# An antibody against a bacterial translation elongation factor-like protein

A single loop serine of this bacterial translation elongation factor-like protein is ringed by four side chains of the starting antibody: a tryptophan, a leucine, a tyrosine and a hydrogen-bonding aspartate. Elsewhere in the site, a target lysine pairs with one glutamate from each antibody chain.

Target sequence: MKGVRIGEVTNFFGKINVAVVKLTKELKVGDSVHFLGRNTDFQQNVTSMQVEHEAISVGKAGSEVAIKTTQRVRHGDSVYLLATEE

Starting antibody Fv: VH: QVQLVQSGAEVKKPGASVKVSCKAFGYTFTSYWMHWVRQAPGQGLEWVGWILPKDGYARYAQKFQGRVTMTRDTSISTAYMELSRLRSDDTAVYYCARGTVLEPTILDSWGQGTMVTVSS VL: DIQMTQSPSSVSASVGDRVTIACQASQYISNELNWYQQRPGKAPQLLIYKASSLQSGVPSRFSGSGSGTDFTLTINSLQPEDFATYYCQQSDSALATFGGGTKLEIK

Backbone model:
């Protein structure tokens, strides 16, 4: 619930549990995120991120990235970056 | 055949630093995540961190934050882990281990280990 | 952090026995659990990934089961080469954590 909005889900591949997210702010592998929408409300750690089927560690603002998800997400769901427990 | 070959054993005094290397063979070094895991004598496995060699970005376990640096040299397919301000409880075997693109924390190949001994 | 608790810490068994080793996660991790075998003096080796999938080259006497928080590694018809320490490890987070290990001793 508490976090900065950093993107929006634009697609989801249910057989492999991969969401495509259009980022408005930077996201890194190891960050924790909150997927939130009408039928979506869960948090997860970002364990895998890709662009063009290649691994990336940092997704830049303005890009679309593929993220492995723990649950189904839907087009239009918001993505919030959670504060790290440093 | 996938192989990770690590540098030799090190003996260090408290307060020193150590840099362990891990040379990769038999696969595209930049395409796979590289982890470091340590094991104190008679103890279990403890995750230290990972690096993605493609871009050099690394993440560390909180316990090691500020004391560990992971780097790589892609021209020689080699990953490095440097641990500074060594103390006696850093005595351990340090392993490198490979993770895949989609499943970065499934560690499917391991180096032989590097013993680091810290003693006065 | 996700804490991984293994039980028992050690077990003695005879060749031919069936052995089970438990691993419990401190939170829901779906099927994101891996098992490693470490023979004395050797590096760990991946045995099972995603709770139940056998790594290539692993004998079929090994199996994994479980989901959520409770997981089990089973060895059917224990062989002499199976004496080792077994570790579970969660992959639900990019910041991996291992269980404390279970030492299997052949009686």
């Amino acid at each position: 619930m508490k976090g900065v909005r950093i993107g929006e889900v634009t697609n989801f591949f249910g057989k492999i549990n991969v969401a495509v997210v259009k980022l408005t702010k930077e996201l890194k592998v190891g960050d924790s995120v909150h997927f939130l929408g009408r039928n979506t409300d869960f948090q997860q750690n970002v364990t895998s991120m890709q662009v063009e089927h290649e691994a990336i560690s940092v997704g830049k603002a303005g890009s679309e990235v593929a993220i492995k998800t723990t649950q189904r997400v839907r087009h239009g769901d918001s993505v919030y970056l959670l504060a790290t427990e440093e | 055949q996938v192989q990770l070959v690590q540098s030799g054993a090190e003996v260090k005094k408290p307060g020193a630093s150590v840099k362990v290397s891990c040379k990769a063979f038999g696969y595209t070094f930049t395409s796979y995540w590289m982890h470091w895991v340590r094991q104190a004598p008679g103890q279990g496995l403890e995750w230290v961190g990972w690096i993605l060699p493609k871009d050099g970005y690394a993440r560390y376990a909180q316990k090691f934050q500020g004391r560990v640096t992971m780097t790589r040299d892609t021209s020689i397919s080699t990953a490095y882990m440097e641990l500074s301000r060594l103390r006696s409880d850093d005595t351990a075997v340090y392993y490198c281990a490979r993770g895949t693109v989609l499943e970065p924390t499934i560690l499917d190949s391991w180096g032989q280990g590097t013993m680091v001994t810290v003693s006065s | 952090d996700i804490q991984m608790t293994q039980s028992p810490s050690s077990v003695s068994a005879s060749v031919g026995d069936r052995v089970t080793i438990a691993c419990q996660a401190s939170q829901y991790i779906s099927n994101e659990l891996n098992w490693y075998q470490q023979r004395p003096g050797k590096a760990p080796q991946l045995l099972i990934y995603k709770a139940s999938s056998l790594q290539s080259g692993v004998p079929s006497r090994f199996s994994g089961s479980g989901s959520g928080t409770d997981f089990t590694l089973t060895i059917n018809s224990l062989q002499p080469e199976d004496f080792a320490t077994y570790y579970c490890q969660q992959s639900d987070s990019a910041l991996a954590t291992f269980g404390g290990g279970t030492k299997l001793e052949i009686k």

All structures and changes in binding described here are computed, and none is measured at the bench. Residues are numbered sequentially along each chain, not by an antibody convention. Each candidate carries one or two swaps on the template, meaning the best design so far.

## The heavy-chain loops around target Thr47 and Ser57

Heavy T105M, in CDR-H3, is predicted to strengthen binding. The threonine has no stable partner, whereas the longer, flexible methionine just reaches target Thr47. Heavy Trp33 also gains contact with target Ala55, while light Ser93 loosens from target Asn45, so the benefit may be partly indirect. This candidate becomes the template.

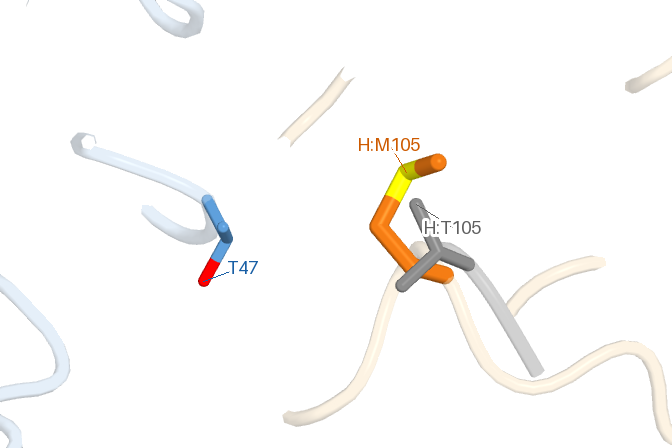
Heavy T105M beside target Thr47, with the old side chain gray, the new one orange and the target blue. Dashes in these pictures mark polar contacts in a single prediction; the text follows the consensus of the predictions, so the two can differ.

Heavy W50Y/D55L, in CDR-H2, is expected to reduce affinity sharply. In the template, heavy Trp50 rests on target Val29 and heavy Asp55 hydrogen-bonds to target Ser57. The candidate cannot be placed reliably on the target. A smaller ring and a leucine unable to make that bond could each be responsible, and neither is kept.

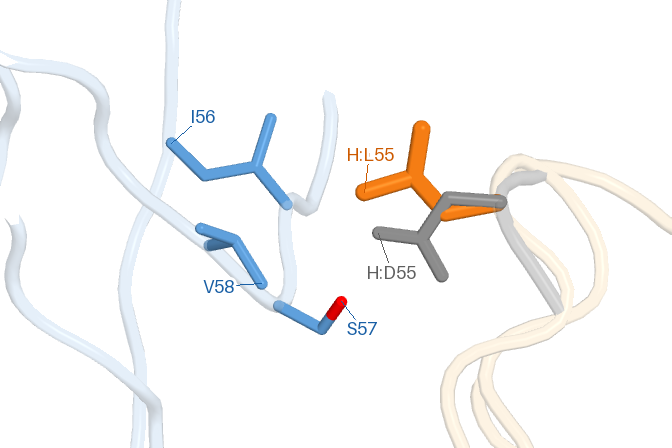
Heavy D55L, laid onto the template's pose, with target Ile56, Ser57 and Val58.

For heavy W33Y/L52F, the prediction is much stronger binding. In CDR-H1, Tyr33 keeps the tryptophan's contacts with target Val29 and Ser57, and trades packing against Ala55 and Ile56 for a hydrogen bond to the Ile56 backbone. In CDR-H2, Phe52 covers target Ala55 to Ser57, as leucine does, but with a broad, flat ring. The new bond, a better fit of the rings, or both may explain the gain. The two swaps enter the template.

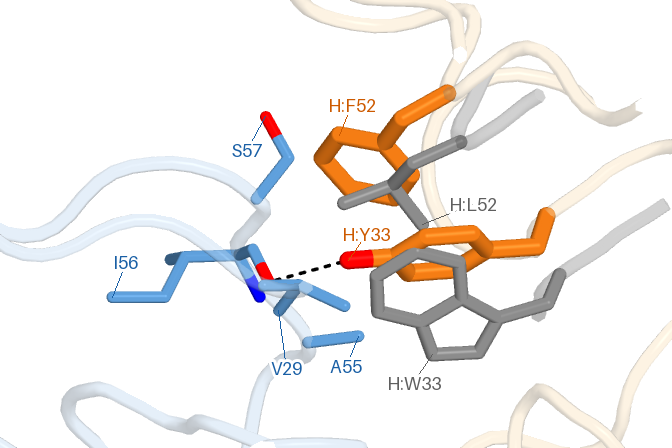
Heavy W33Y/L52F with target Val29, Ala55, Ile56 and Ser57.

Heavy V101E is predicted to be tolerated, leaving affinity about the same. This CDR-H3 valine only grazes target Ser48, His53 and Ala55, and glutamate still brushes the latter two. So loose a position probably leaves the charge in water. The backbone hydrogen bond from heavy Leu102 to target Ser48 disappears without evident net cost. The template keeps valine.

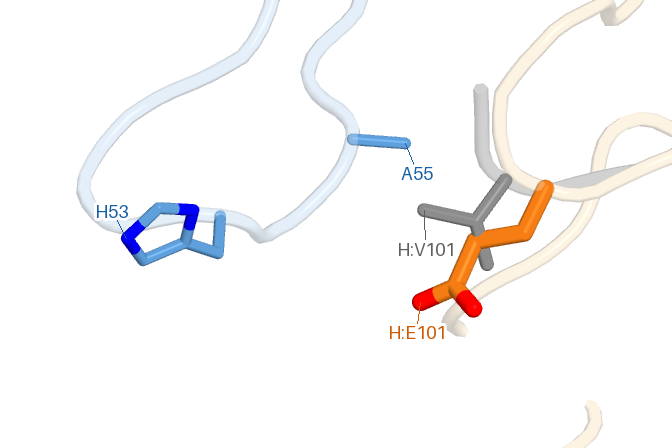
Heavy V101E near target His53 and Ala55.

Further along CDR-H3, heavy P104L/M105L is predicted to be severely damaging. Heavy Pro104 normally lies against target Ser48, with heavy Met105 skimming Val29 and Thr47, but the candidate has no trustworthy bound arrangement. Losing proline's rigid ring may unsettle the loop, although the second swap could contribute. Both are dropped.

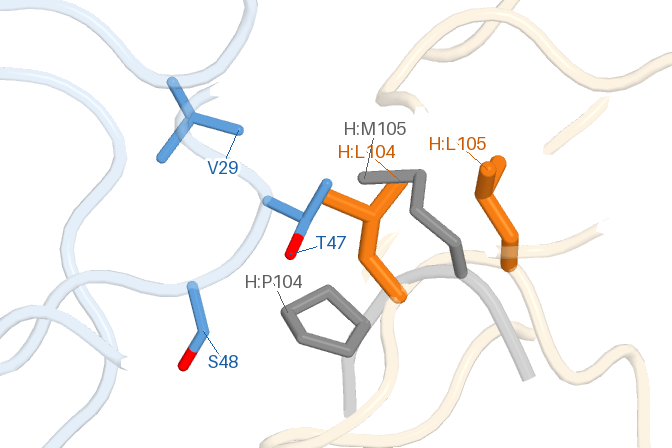
Heavy P104L/M105L with target Val29, Thr47 and Ser48.

Heavy F52Q is expected to reduce affinity. Glutamine hydrogen-bonds to the backbone of target Ala55 and still meets Ser57, but gives up the ring's packing against Ala55 and Ile56. Heavy Ser31 and Tyr33 pick up contacts nearby, while heavy Arg59 loses one with target Gly30. The added bonding apparently cannot replace a nonpolar cover over this loop, and phenylalanine stays.

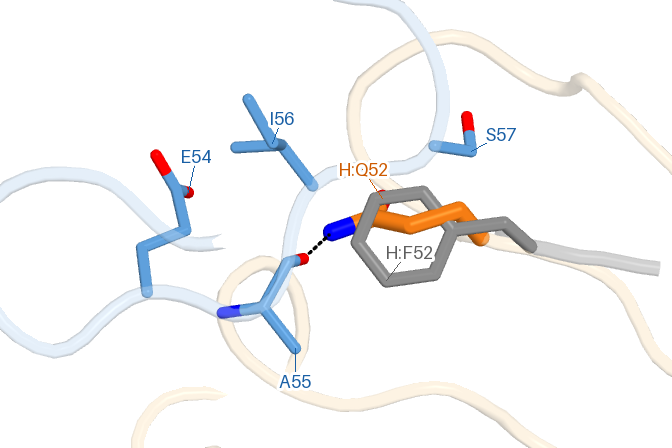
Heavy F52Q against the target stretch from Glu54 to Ser57.

## CDR-H2 and the light-chain flank

Heavy Y57T with light E32S is predicted to weaken binding. Heavy Tyr57, in CDR-H2, spans target Lys28, Ser57 and Val58; threonine reaches only Ser57, though it adds a hydrogen bond there. In CDR-L1, serine forfeits the salt bridge to target Lys68. Either loss may outweigh a regained salt bridge between heavy Arg59 and target Asp31 and the parting of like charges on light Lys50 and target Lys68. The template stands.

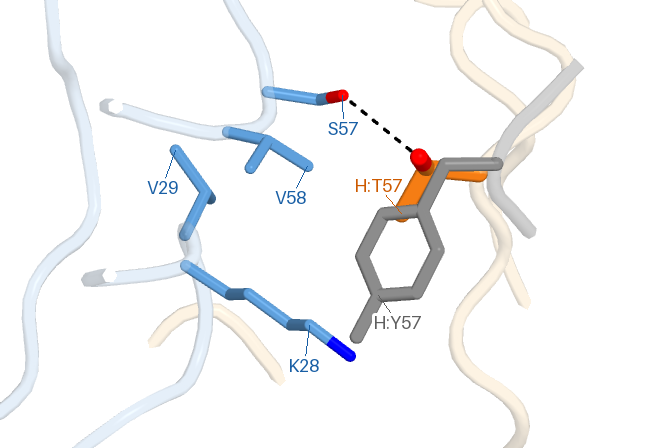
Heavy Y57T with target Lys28, Val29, Ser57 and Val58.

A steep fall in affinity is expected from heavy Y33W/Y57E, which is set aside. Its placement is too uncertain for new contacts to be read. The swaps remove both the tyrosine that bonds to the target Ile56 backbone and the ring over Lys28, Ser57 and Val58. Earlier templates accommodate heavy Trp33, though with different neighbors, so tryptophan cannot simply take the blame.

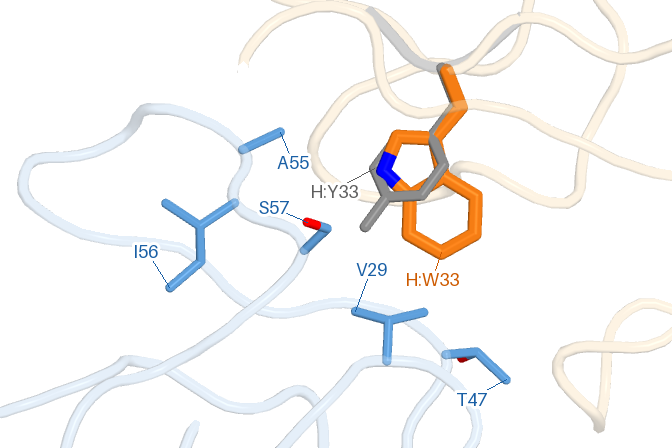
Heavy Y33W, laid onto the template's pose, with target Val29, Thr47 and Ala55 to Ser57.

Combining heavy M105N with light S93T is predicted to be damaging. The shorter, polar asparagine loses methionine's faint contact with target Val29 and Thr47. In CDR-L3, threonine sits more closely against target Asn45 than serine does. The result fits the earlier preference for methionine at heavy 105 without isolating it, and neither swap is retained.

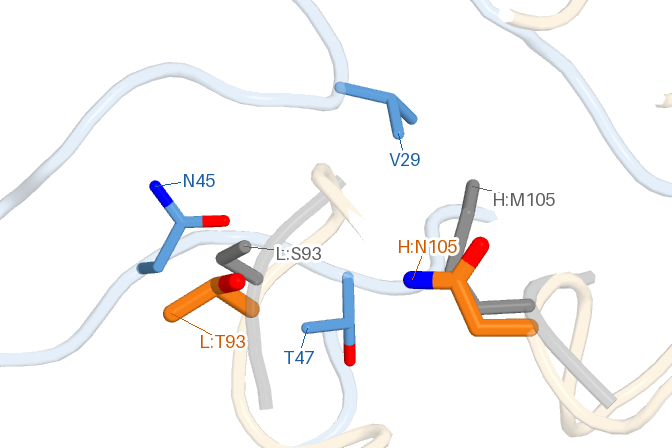
Heavy M105N and light S93T with target Val29, Asn45 and Thr47.

Light E32Y/S93T is expected to reduce affinity. Tyrosine lies along target Lys68 and hydrogen-bonds to the Thr69 backbone, while threonine again meets target Asn45. The salt bridge from light Glu32 is gone, however. Target Lys68 may prefer an opposite charge to a ring, or the threonine may carry its own cost. The template is unchanged.

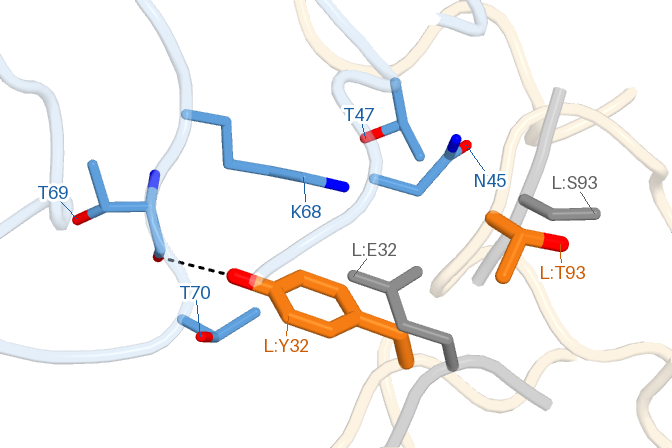
Light E32Y/S93T with target Asn45, Thr47 and Lys68 to Thr70.

Weaker binding is predicted for heavy Y57N with light S91G. Asparagine holds on to target Ser57 but lacks tyrosine's reach to Lys28 and Val58. Light position 91, in CDR-L3, only brushes target Thr47 before and after. Lost ring surface is a plausible cause, as is a loop made more flexible by glycine. The candidate is passed over.

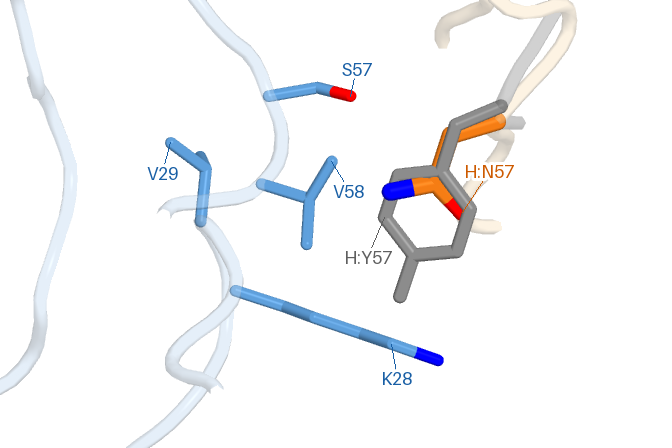
Heavy Y57N with target Lys28, Val29, Ser57 and Val58.

Heavy R59K with light D92Y is expected to enhance affinity. In CDR-H2, lysine gives up arginine's hydrogen bond to the target Val29 backbone and retains only glancing contact with Val29 and Gly30. In CDR-L3, an aspartate that hardly meets target Asn45 and Thr47 becomes a tyrosine resting on Thr70. Heavy Met105 also settles against target Thr47. The added packing may account for the gain, but neither swap is tried alone. Both join the template.

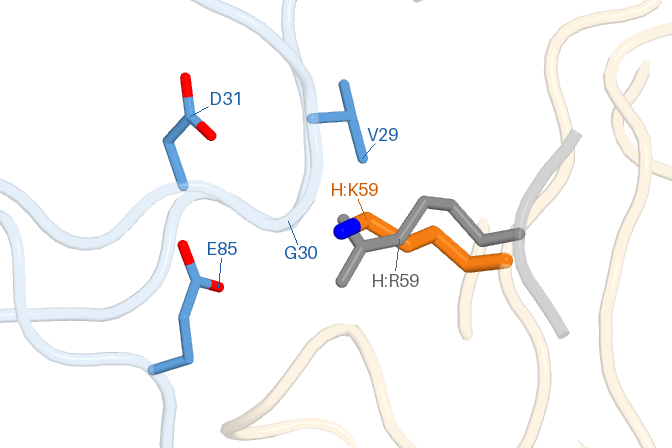
Heavy R59K with target Val29, Gly30, Asp31 and Glu85.

## The face over target Glu54 to Ser57

Heavy Y33R is predicted to weaken binding greatly. Arginine bonds to the backbone of target Thr47, abandoning tyrosine's bond to Ile56 and its contacts with Val29 and Ser57. Heavy Phe52 loses its hold on target Ile56 and Ser57, and heavy Leu102 its bond to Ser48. This single swap suggests that the tyrosine helps seat its neighbors too, and the template keeps it.

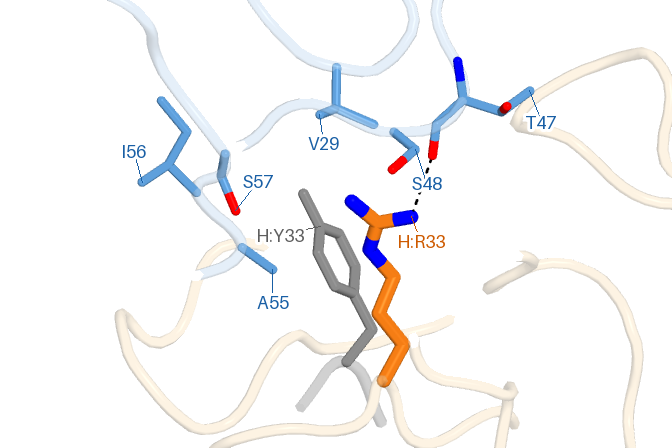
Heavy Y33R with target Val29, Thr47, Ser48 and Ala55 to Ser57.

With heavy Y33I/Y57L, a large loss of affinity is expected. Isoleucine makes no lasting contact in place of tyrosine's packing and hydrogen bond, and leucine keeps target Ser57 but loses Lys28. A new bond from heavy Lys54 to the target Ala55 backbone does not compensate. Hydrophobicity without the rings' reach seems insufficient, and the swaps are discarded.

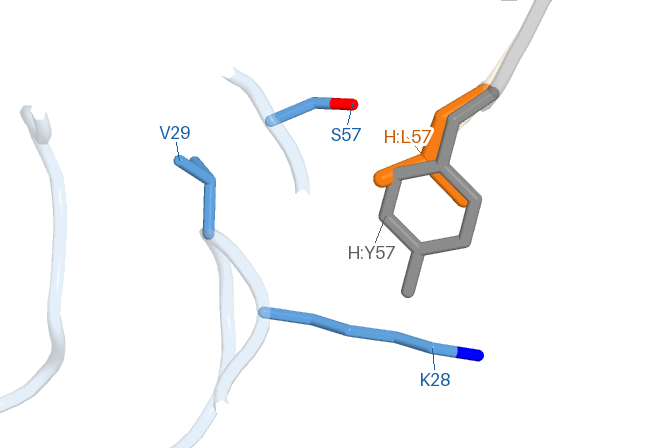
Heavy Y57L with target Lys28, Val29 and Ser57.

Heavy F52Y/V101L is predicted to be damaging. Tyrosine preserves phenylalanine's contacts with target Ala55 to Ser57 and adds a hydrogen bond to the Ala55 backbone. Leucine, like valine, stays at the fringe near target Gln50 and Ala55. The contacts do not explain the decline, and the template remains as it is.

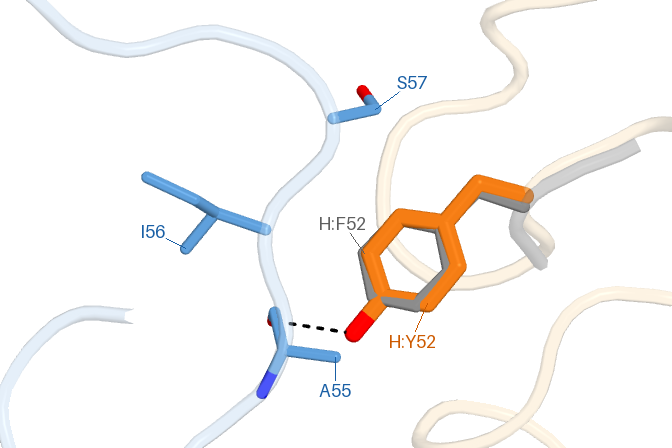
Heavy F52Y over target Ala55, Ile56 and Ser57.

Essentially unchanged binding is predicted for heavy S31D/Y57H. In CDR-H1, a serine that skims target Ala55 becomes an aspartate near the like charge of Glu54. Histidine keeps tyrosine's contacts with target Lys28 and Ser57 and adds a hydrogen bond to the serine. The swaps may each be neutral or may offset one another; neither is adopted.

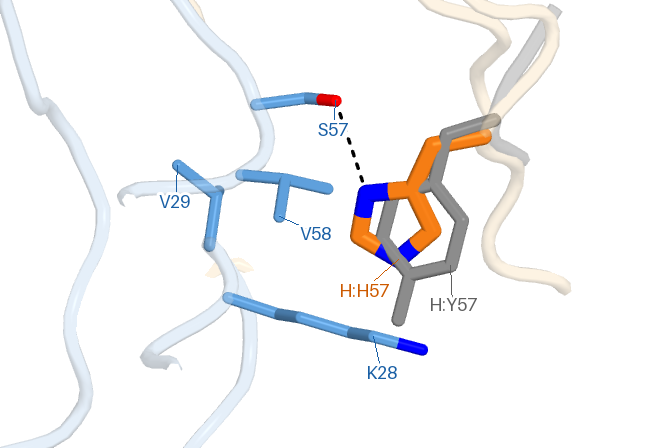
Heavy Y57H with target Lys28, Val29, Ser57 and Val58.

Heavy D55N with light S93V is expected to reduce affinity. Asparagine still hydrogen-bonds to target Ser57, though a neutral amide is generally a poorer acceptor than a carboxylate. Valine presses against target Asn45, while the packing of heavy Met105 against Thr47 and of light Tyr92 against Thr70 is lost. A softer bond or a displaced CDR-L3 could be the cause, and the template is retained.

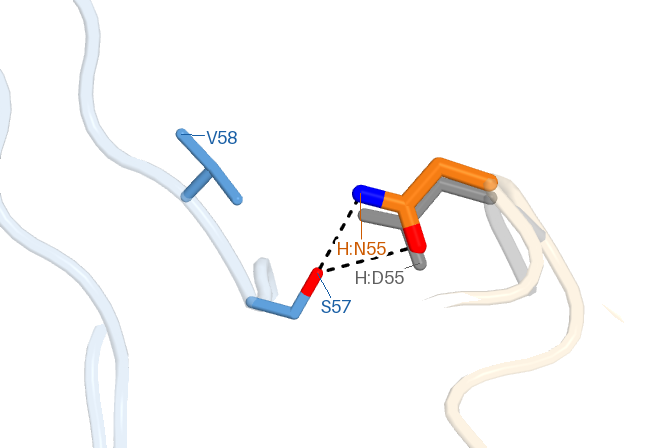
Heavy D55N beside target Ser57 and Val58.

## The whole interface

The best design carries heavy W33Y/L52F/R59K/T105M and light D92Y. It is predicted to bind much more strongly than the starting antibody, and its interface is modelled with confidence.

Final antibody Fv: VH: QVQLVQSGAEVKKPGASVKVSCKAFGYTFTSYYMHWVRQAPGQGLEWVGWIFPKDGYAKYAQKFQGRVTMTRDTSISTAYMELSRLRSDDTAVYYCARGTVLEPMILDSWGQGTMVTVSS VL: DIQMTQSPSSVSASVGDRVTIACQASQYISNELNWYQQRPGKAPQLLIYKASSLQSGVPSRFSGSGSGTDFTLTINSLQPEDFATYYCQQSYSALATFGGGTKLEIK

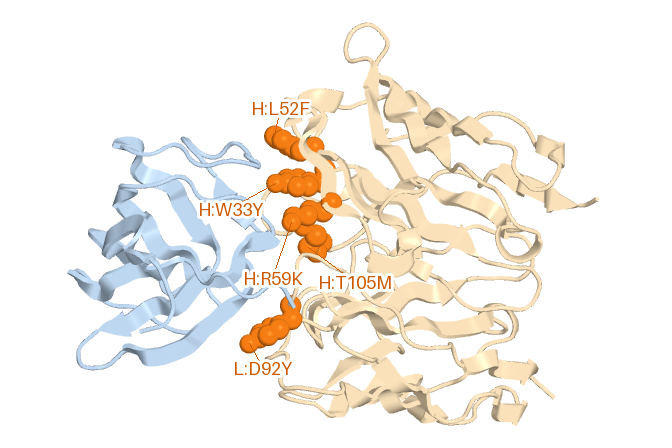
The final complex, with the target pale blue, the antibody pale orange and the side chains that differ from the start as orange spheres.

The predictions favor an aromatic cover over target Val29 and Ala55 to Ser57. The clearest preferences are heavy Tyr33, which both packs and bonds to the target backbone, and heavy Phe52, which supplies a nonpolar face. Paired swaps suggest, less firmly, keeping a ring at heavy 57, either tyrosine or histidine, along with heavy Trp50 and Asp55.

Across the rest of the site, they favor the long, nonpolar heavy Met105 at target Thr47. The best design also has heavy Pro104 at target Ser48, light Tyr92 at Thr70, and the acidic heavy Glu103 and light Glu32 at Lys68, although none of these is tested alone. Heavy 101 can take valine or glutamate.

The predictions argue against replacing the rings with polar or aliphatic side chains, even where a hydrogen bond is gained. They also counsel caution about removing the acid at light 32 or putting a branched residue at light 93, since every candidate that does either, always alongside another swap, is predicted to bind more weakly.